# Varying a nanobody against a DUF5655 protein

Our target was a DUF5655 domain-containing protein from Bacillota.

Target sequence: MDADVLRFFDKMPKALPLYEAFVNKLCSEFDDVTIKVQKTQISFSNTHDFAFVWLPIRKVKGRPDIYIVVSFGLDYQVKDSRIEEVTEPYPKRWTHHVIIQSDSEIDQQLMEWIKQAYSFSLTK

Starting nanobody: EVQLVESGGGLVQPGGSLRLSCAASGFTLSRFTQIGWVRRAPGKGEELVAYIVEIQSLTWYADSVKGRFTISADISKNTAYLQMNSLRVEDTAVYYCARLRIFDDDDYEVDWWGQGTLVTVSS

Modelled complex:
């Protein structure tokens, strides 16, 4: 376990297994991924960042007690009830945010979105 | 087109207050946005003043402004703010709103710079 990852989850250690489950699936599908632990997020990149993990420290009403947020960028807006929030940080680029509160939510649908984000980032 | 447009700068006496605003356009501020203020003054170079990341309830301030400045964001108005109280001559600078990537407290990159607004503190 990377010490930077342990430190990132220090404020919510019960969220670490969710992160580990996500990373295990991501690394099983993609060979060439750079993972950077930053102060506010963990980024996943090939030539560019394609996905992120955020750890929500402050409780927000209506959200689970323990969860992570998986984010990914596409050149189109996904219409799906799992998408908690979509932002447009650059014109015609949309970052999607998905709440993950259990291992079962790291499923084929999520990983298909991640695969699309991975492919999009190779060409941006 | 992505833009960050600052307002609220001006001339103020020591001990006075100013409130800077940063209106974003071409993108939407969200709870995941890392946004803050960087200032440049002659002889002091570039200094990260403050930043906010809403999803983490994280506000950060440089030691030089801690206790005097307050950063906030109103996502519904797509605007970030810097309330500057108890201003000192040393606070004189051009203040830039910036969308940031934060690696550590003083290790950052600027994704997008605002236009800058001049704050002059003098008697």
């Amino acid at each position: 376990m990377d010490a930077d990852v342990l430190r990132f989850f220090d404020k919510m250690p019960k969220a670490l297994p969710l992160y580990e489950a996500f990373v295990n699936k991501l690394c099983s599908e993609f060979d060439d991924v750079t993972i950077k632990v930053q102060k506010t997020q963990i980024s996943f990149s090939n030539t560019h960042d394609f996905a992120f993990v955020w750890l929500p420290i402050r409780k927000v009403k209506g959200r689970p007690d323990i969860y992570i947020v998986v984010s990914f960028g596409l050149d189109y807006q996904v219409k799906d009830s799992r998408i908690e929030e979509v932002t447009e940080p650059y014109p015609k680029r949309w970052t999607h945010h998905v709440i993950i509160q259990s291992d079962s939510e790291i499923d084929q649908q999520l990983m298909e979105w991640i695969k699309q984000a991975y492919s999009f980032s190779l060409t941006k | 087109e992505v833009q960050l447009v600052e307002s609220g700068g001006g001339l103020v006496q020591p001990g006075g207050s100013l409130r800077l605003s940063c209106a974003a356009s071409g993108f939407t501020l969200s709870r995941f946005t890392q946004i803050g203020w960087v200032r440049r003054a002659p002889g002091k170079g570039e200094e990260l003043v403050a930043y906010i990341v809403e999803i983490q309830s994280l506000t950060w301030y440089a030691d030089s402004v801690k206790g005097r400045f307050t950063i906030s964001a109103d996502i519904s108005k797509n605007t970030a703010y810097l309330q500057m109280n108890s201003l000192r001559v040393e606070d004189t600078a051009v203040y830039y709103c910036a969308r940031l990537r934060i690696f550590d407290d003083d290790d950052y990159e600027v994704d997008w710079w605002g236009q800058g607004t001049l704050v002059t503190v003098s008697s």

Every structure and every effect on binding here was a computational prediction, and none was measured.

## Design 1: R31Q

We flagged R31Q, numbered sequentially along the nanobody, as a large predicted affinity gain. In CDR1, Arg31 had formed a salt bridge with target Glu85, but it also sat near the positive target Arg63. Gln31 hydrogen-bonded to both, so removing the repulsion probably outweighed losing the salt bridge. Binder Asp111 also gained a hydrogen bond to target Tyr90. This became our reference, the best design so far and the base for further mutations.

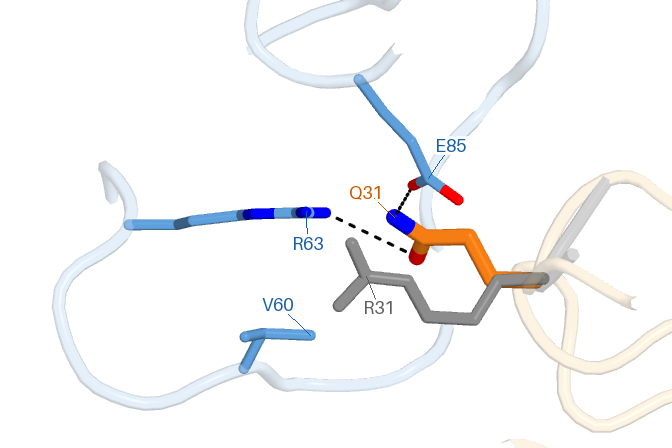
R31Q is shown with the old side chain in gray, the new one in orange, and target Val60, Arg63 and Glu85 in blue. The close-ups each come from a single predicted structure, whose polar contacts are dashed; a bond that most other predictions lack is treated as absent in the text.

## Design 2: E54P

Put simply, E54P was predicted to make the binder stick less tightly. Both glutamate and proline at this CDR2 position only grazed target Arg58, while binder Gln31 lost its hydrogen bond to target Glu85. Proline may have constrained the loop, or removed a useful negative charge near the arginine. We kept the reference.

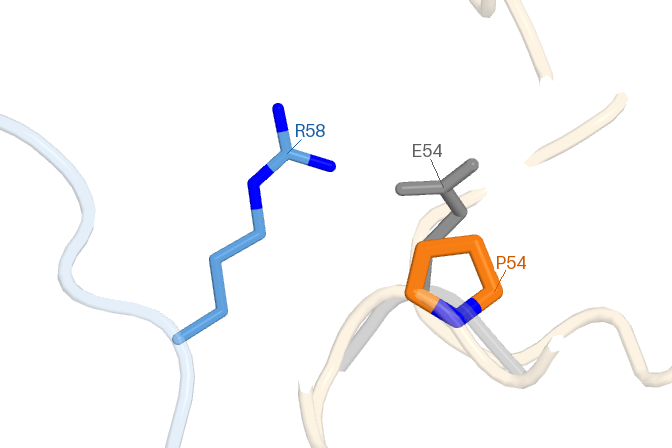
E54P is shown beside target Arg58.

## Design 3: G26Y and E54K

In the reference, G26Y and E54K together seemed unfavorable to predicted binding. In CDR1, Gly26 had brushed target Glu88, and Tyr26 found no lasting partner. Binder Lys54 brought a positive charge close to target Arg58. Repulsion was a plausible cause, although this pair alone could not establish it. Neither mutation was kept.

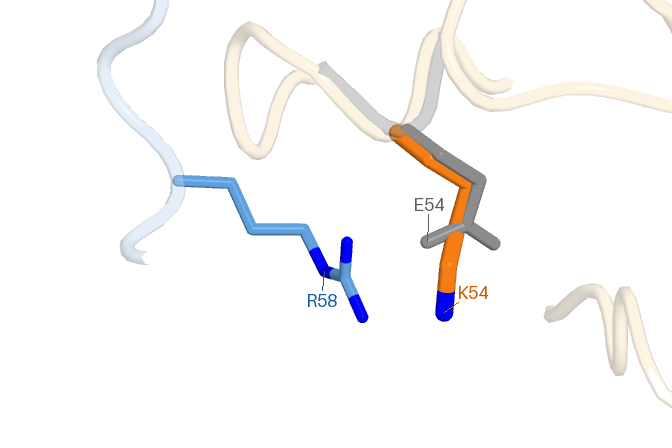
E54K is shown beside target Arg58.

## Design 4: F32Y

Our note on F32Y was that it made the modelled binder bind better. Both rings at this CDR1 position rested against target Trp54, Val69 and His97, all on strands. Tyrosine's hydroxyl may have suited the partly polar surroundings, but it made no new hydrogen bond, and binder Gln31 lost one to target Arg63. The contacts therefore left the gain unexplained. F32Y joined R31Q in the reference.

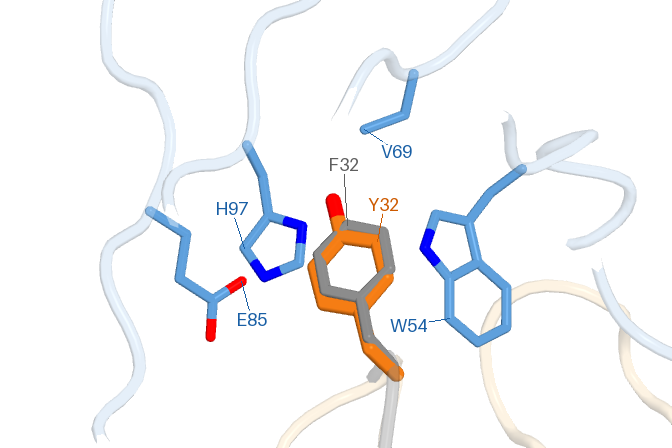
F32Y is shown with target Trp54, Val69, Glu85 and His97.

## Design 5: Q56Y

Against the reference, Q56Y came out far weaker in the prediction. In CDR2, Gln56 had leaned on target Thr40 and hydrogen-bonded to its backbone. Tyr56 kept those contacts, added a hydrogen bond to the backbone of target Leu55, and pressed against target Trp54, Leu55 and Pro56.

But look next door. Binder Ile55 lost its backbone hydrogen bonds to target Ile57 and Arg58, and farther off, binder Ile102 left target Thr40. Fitting the ring may have cost more than all the new contacts repaid. The reference stayed.

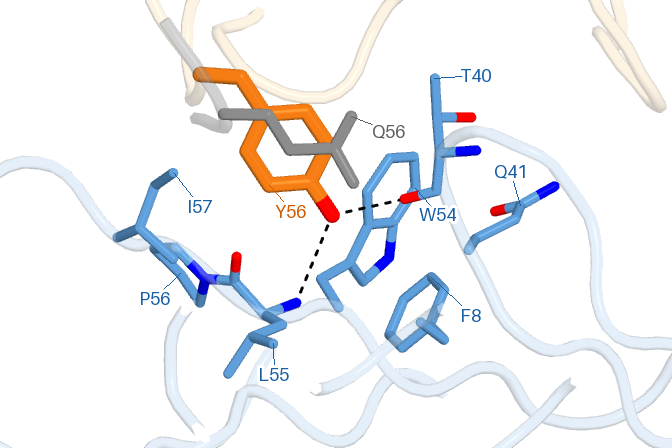
Q56Y is shown with target residues including Thr40, Trp54, Leu55, Pro56 and Ile57.

## Design 6: Y32F and I55F

With Y32F and I55F in place, the binder was predicted to underperform the reference. Binder Phe32 kept the tyrosine's partners. In CDR2, Phe55 retained target Trp54 and Pro56 and reached Leu55 and Val69, but lost the backbone pairing with target Ile57 and Arg58. Again, a larger side chain came with lost backbone bonds. Because Y32F also undid an earlier gain, we could not blame I55F alone. Both were dropped.

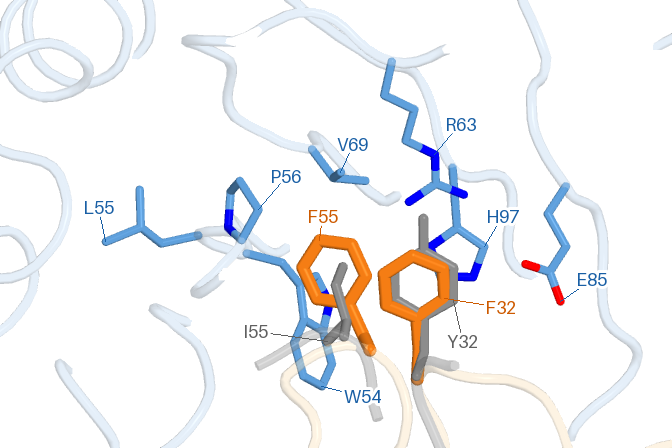
I55F and Y32F are shown with target residues including Trp54, Leu55, Pro56, Val69 and His97.

## Design 7: Q34N and F103R

We flagged Q34N with F103R as a large predicted affinity loss. In CDR1, the shorter Asn34 preserved glutamine's hydrogen bond and packing with target Thr40. In CDR3, Phe103 had rested on target Gln38 and paired backbones with target Lys39, whereas Arg103 hardly reached either. Binder Ile102 took over that backbone bond and left target Thr40. A positive charge near the lysine may have shifted the loop, though the mutations were not separated. We kept neither.

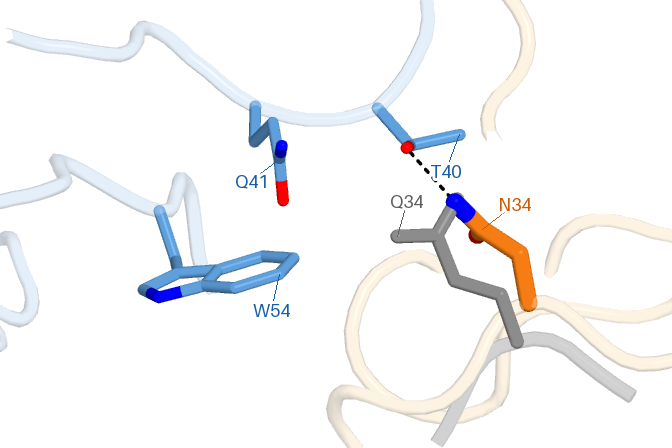
Q34N is shown with target Thr40, Gln41 and Trp54.

## Design 8: V53L and F103I

In plain terms, V53L with F103I was predicted to make the binder stick more tightly. In CDR2, Val53 had only skimmed target Thr40 and Trp54, and the longer Leu53 settled against both. Binder Ile103 preserved the packing with target Gln38 and the backbone bond to target Lys39, so neither contact required a ring. Among other shifts, binder Gln34 gained a hydrogen bond to target Gln41, and binder Asp111 lost its bond to target Tyr90.

Leucine may have filled spare room, but the credit belonged to the pair. Both entered the reference.

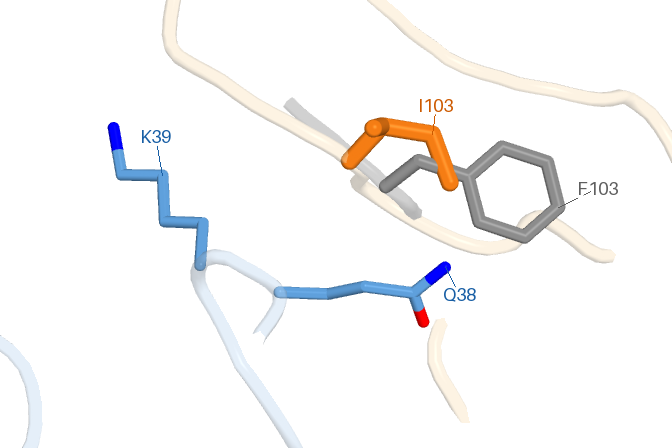
F103I is shown with target Gln38 and Lys39.

## Design 9: R99V

Placed in the new reference, R99V appeared unfavorable to computed binding. In CDR3, Arg99 had hydrogen-bonded to target Tyr90 and the backbone of target Pro89. Valine, short and nonpolar, could do neither and made no stable contact. A new contact between binder Val2 and target Pro91 apparently did not compensate. Arginine stayed.

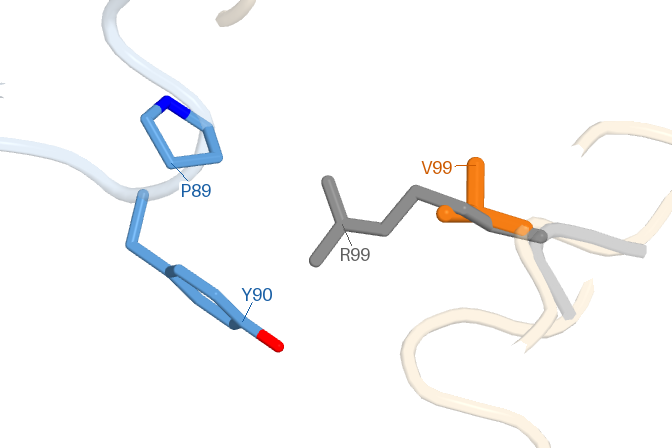
R99V is shown with target Pro89 and Tyr90.

## Design 10: D105W

Our note on D105W was that it left predicted binding about the same. In CDR3, Asp105 had formed a salt bridge with target Lys39, while Trp105 lay against target Arg7, Gln38 and Lys39. Hydrogen bonds shifted too: binder Tyr51 gained one to target Lys39, for example, and binder Arg99 lost one to target Tyr90. Gains and losses may have cancelled, and the reference stood.

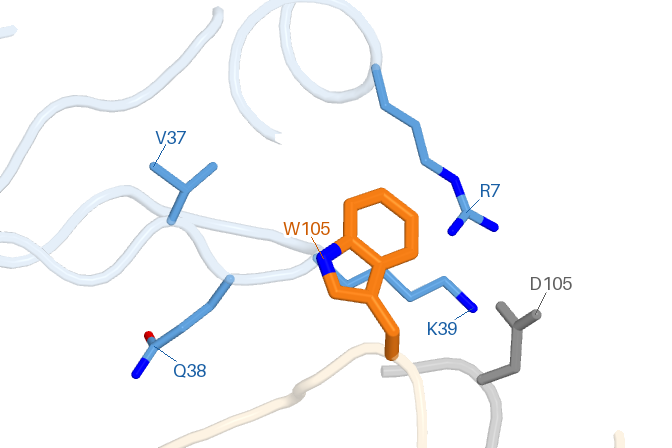
D105W is shown with target Arg7, Val37, Gln38 and Lys39.

## Design 11: G26Y

Compared with the reference, G26Y alone was roughly equivalent in predicted binding. Binder Gly26 had grazed target Glu88 and Pro91, and Tyr26 merely brushed those and target Tyr90. Binder Ile103 lost its packing with target Gln38 at no evident cost. This tolerance pointed toward E54K as the problem in design 3, although the reference had changed since then. We retained glycine.

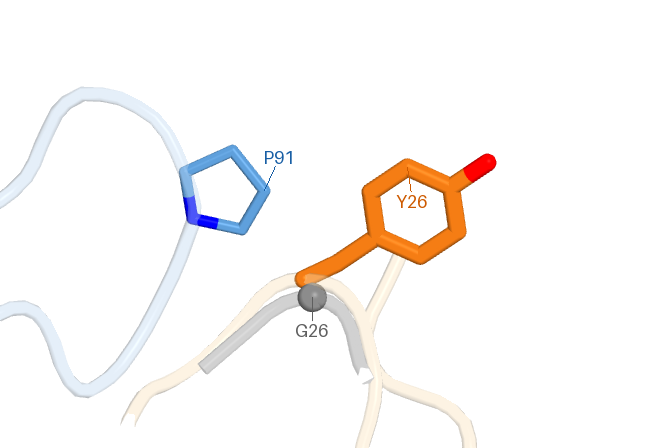
G26Y is shown beside target Pro91.

## Design 12: Y32F and I102R

Carrying Y32F and I102R, the binder fell short of the reference in the prediction. Binder Phe32 kept the ring's usual partners and also touched target Glu85. In CDR3, Ile102 had nestled against target Lys39 and Thr40, but Arg102 lay against target Gln38 instead. The lysine may have disfavored a positive neighbor, though reversing F32Y could also account for the loss. Neither mutation went forward.

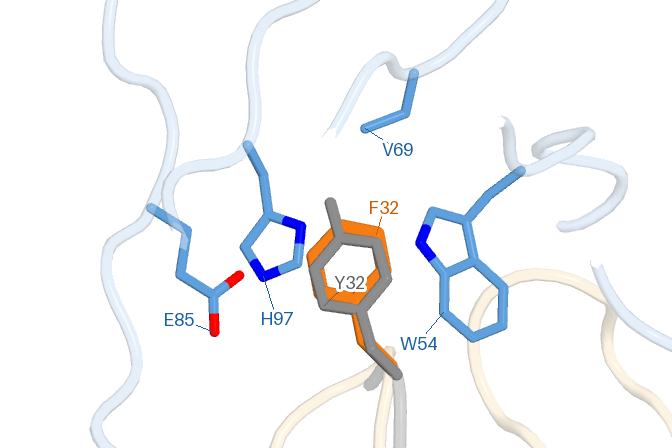
Y32F is shown with target Trp54, Val69, Glu85 and His97.

## Design 13: Y32F and I103Y

We flagged Y32F with I103Y as a predicted affinity loss. Binder Phe32 again added target Glu85, and binder Tyr103 preserved isoleucine's contacts with target Gln38 and Lys39, so the local contacts explained little. Among wider shifts, binder Phe27 left target Pro89 and binder Arg99 lost its bond to target Tyr90. With Y32F present, we could not tell whether Tyr103 did any harm itself. The reference held.

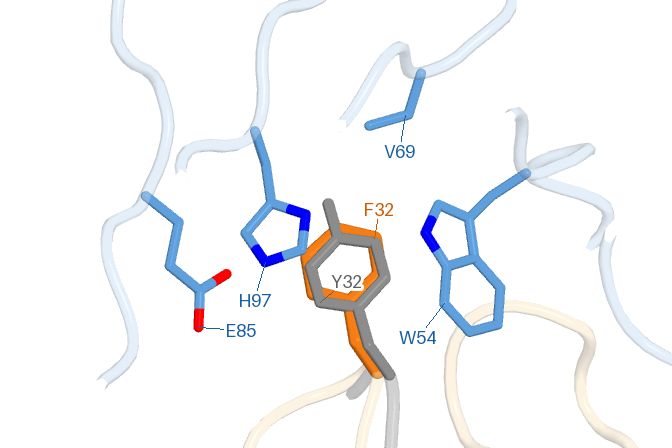
Y32F is shown among target Trp54, Val69, Glu85 and His97.

## Design 14: Q31R and R101N

Put simply, Q31R with R101N was predicted to make the binder stick far less tightly. Binder Gln31, by now hydrogen-bonded to target Arg58 and Glu85, gave way to arginine, restoring both the salt bridge and the like charge near target Arg63. In CDR3, Asn101 traded arginine's salt bridge with target Asp49 and hydrogen bond to target Gln38 for a bond to target Gln41. Binder Ile55 also lost contacts with target Trp54 and Arg58. Both mutations plausibly contributed, and both were discarded.

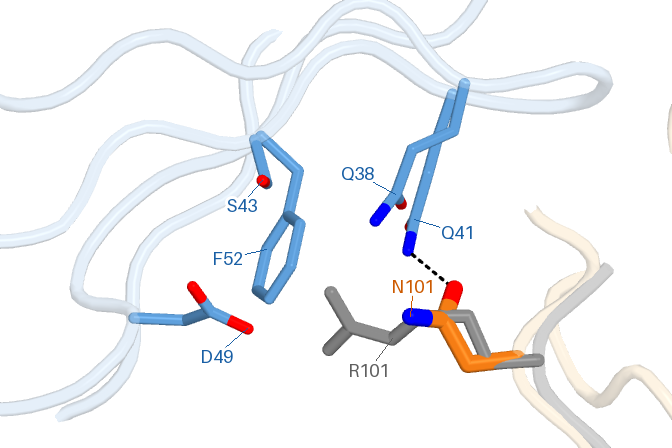
R101N is shown with target Gln38, Gln41, Ser43, Asp49 and Phe52.

## Design 15: Y32F and Q56P

Together, Y32F and Q56P seemed highly unfavorable to predicted binding. In the reference, binder Gln56 had bonded to the backbone of target Thr40 and rested on target Ile57. The mutant could not be placed reliably on the target, so we had no new contacts to interpret. Proline may have distorted CDR2, but that remained conjecture. We kept the reference.

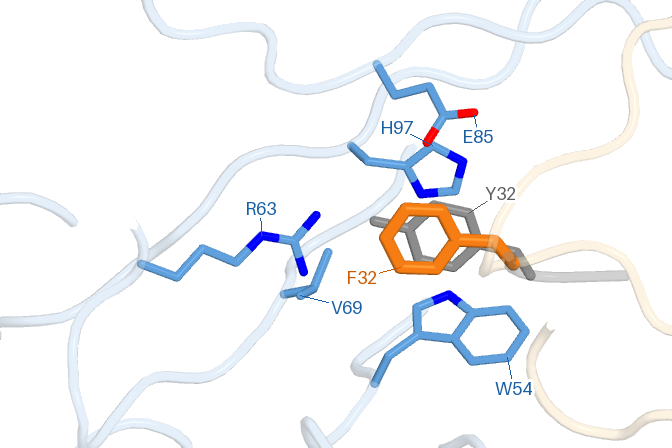
Y32F is shown with target Trp54, Arg63, Val69, Glu85 and His97.

## Design 16: Y32F and Q56V

Our note on Y32F with Q56V was that the modelled binder bound far worse. Binder Phe32 kept its usual packing, but Val56 lost the hydrogen bond to target Thr40 and only skimmed target Leu55 and Pro56. Binder Ile55 again lost its backbone bonds to target Ile57 and Arg58. The resemblance to Q56Y suggested that glutamine helped hold CDR2 in position, although Y32F may have shared the blame. Neither was kept.

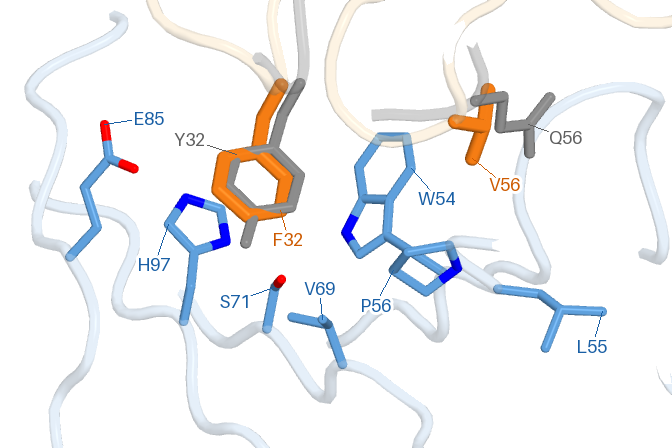
Y32F and Q56V are shown with target residues including Trp54, Leu55, Pro56, Val69 and His97.

## What this target wanted from a binder

The best overall was design 8, carrying R31Q, F32Y, V53L and F103I. It was predicted to bind far better than the start, with a confidently modelled interface.

Final sequence: EVQLVESGGGLVQPGGSLRLSCAASGFTLSQYTQIGWVRRAPGKGEELVAYILEIQSLTWYADSVKGRFTISADISKNTAYLQMNSLRVEDTAVYYCARLRIIDDDDYEVDWWGQGTLVTVSS

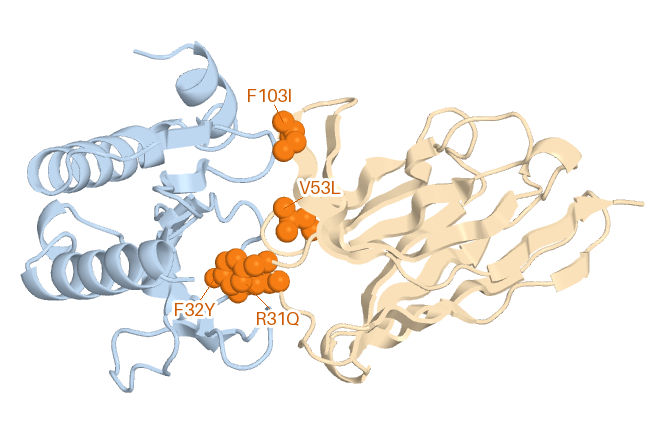
The whole final complex is shown with the target in pale blue, the binder in pale orange and the side chains that differ from the start as orange spheres.

The predictions favored a hydrophobic cluster around target Trp54, built from binder Tyr32, Leu53 and Ile55. Tyrosine beat phenylalanine at 32, while Leu53 was favored only as a pair with Ile103. Beside that cluster, they favored binder Gln56 and an intact backbone pairing between binder Ile55 and target Ile57 and Arg58.

For polar contacts, they favored neutral Gln31 on the binder, and the best design retained Gln34 against target Thr40 and Gln41. In CDR3, they favored long, positive side chains at 99 and 101, reaching target Pro89 and Tyr90 and target Asp49 respectively, and nonpolar ones at 102 and 103 along target Gln38 to Thr40. Binder positions 26 and 105 each tolerated a large ring without benefit.

The predictions argued against proline in CDR2 and against positive charges near target Lys39, Arg58 or Arg63, though some of that evidence came from paired mutations. They also argued against extra side-chain packing that came at the expense of backbone hydrogen bonds.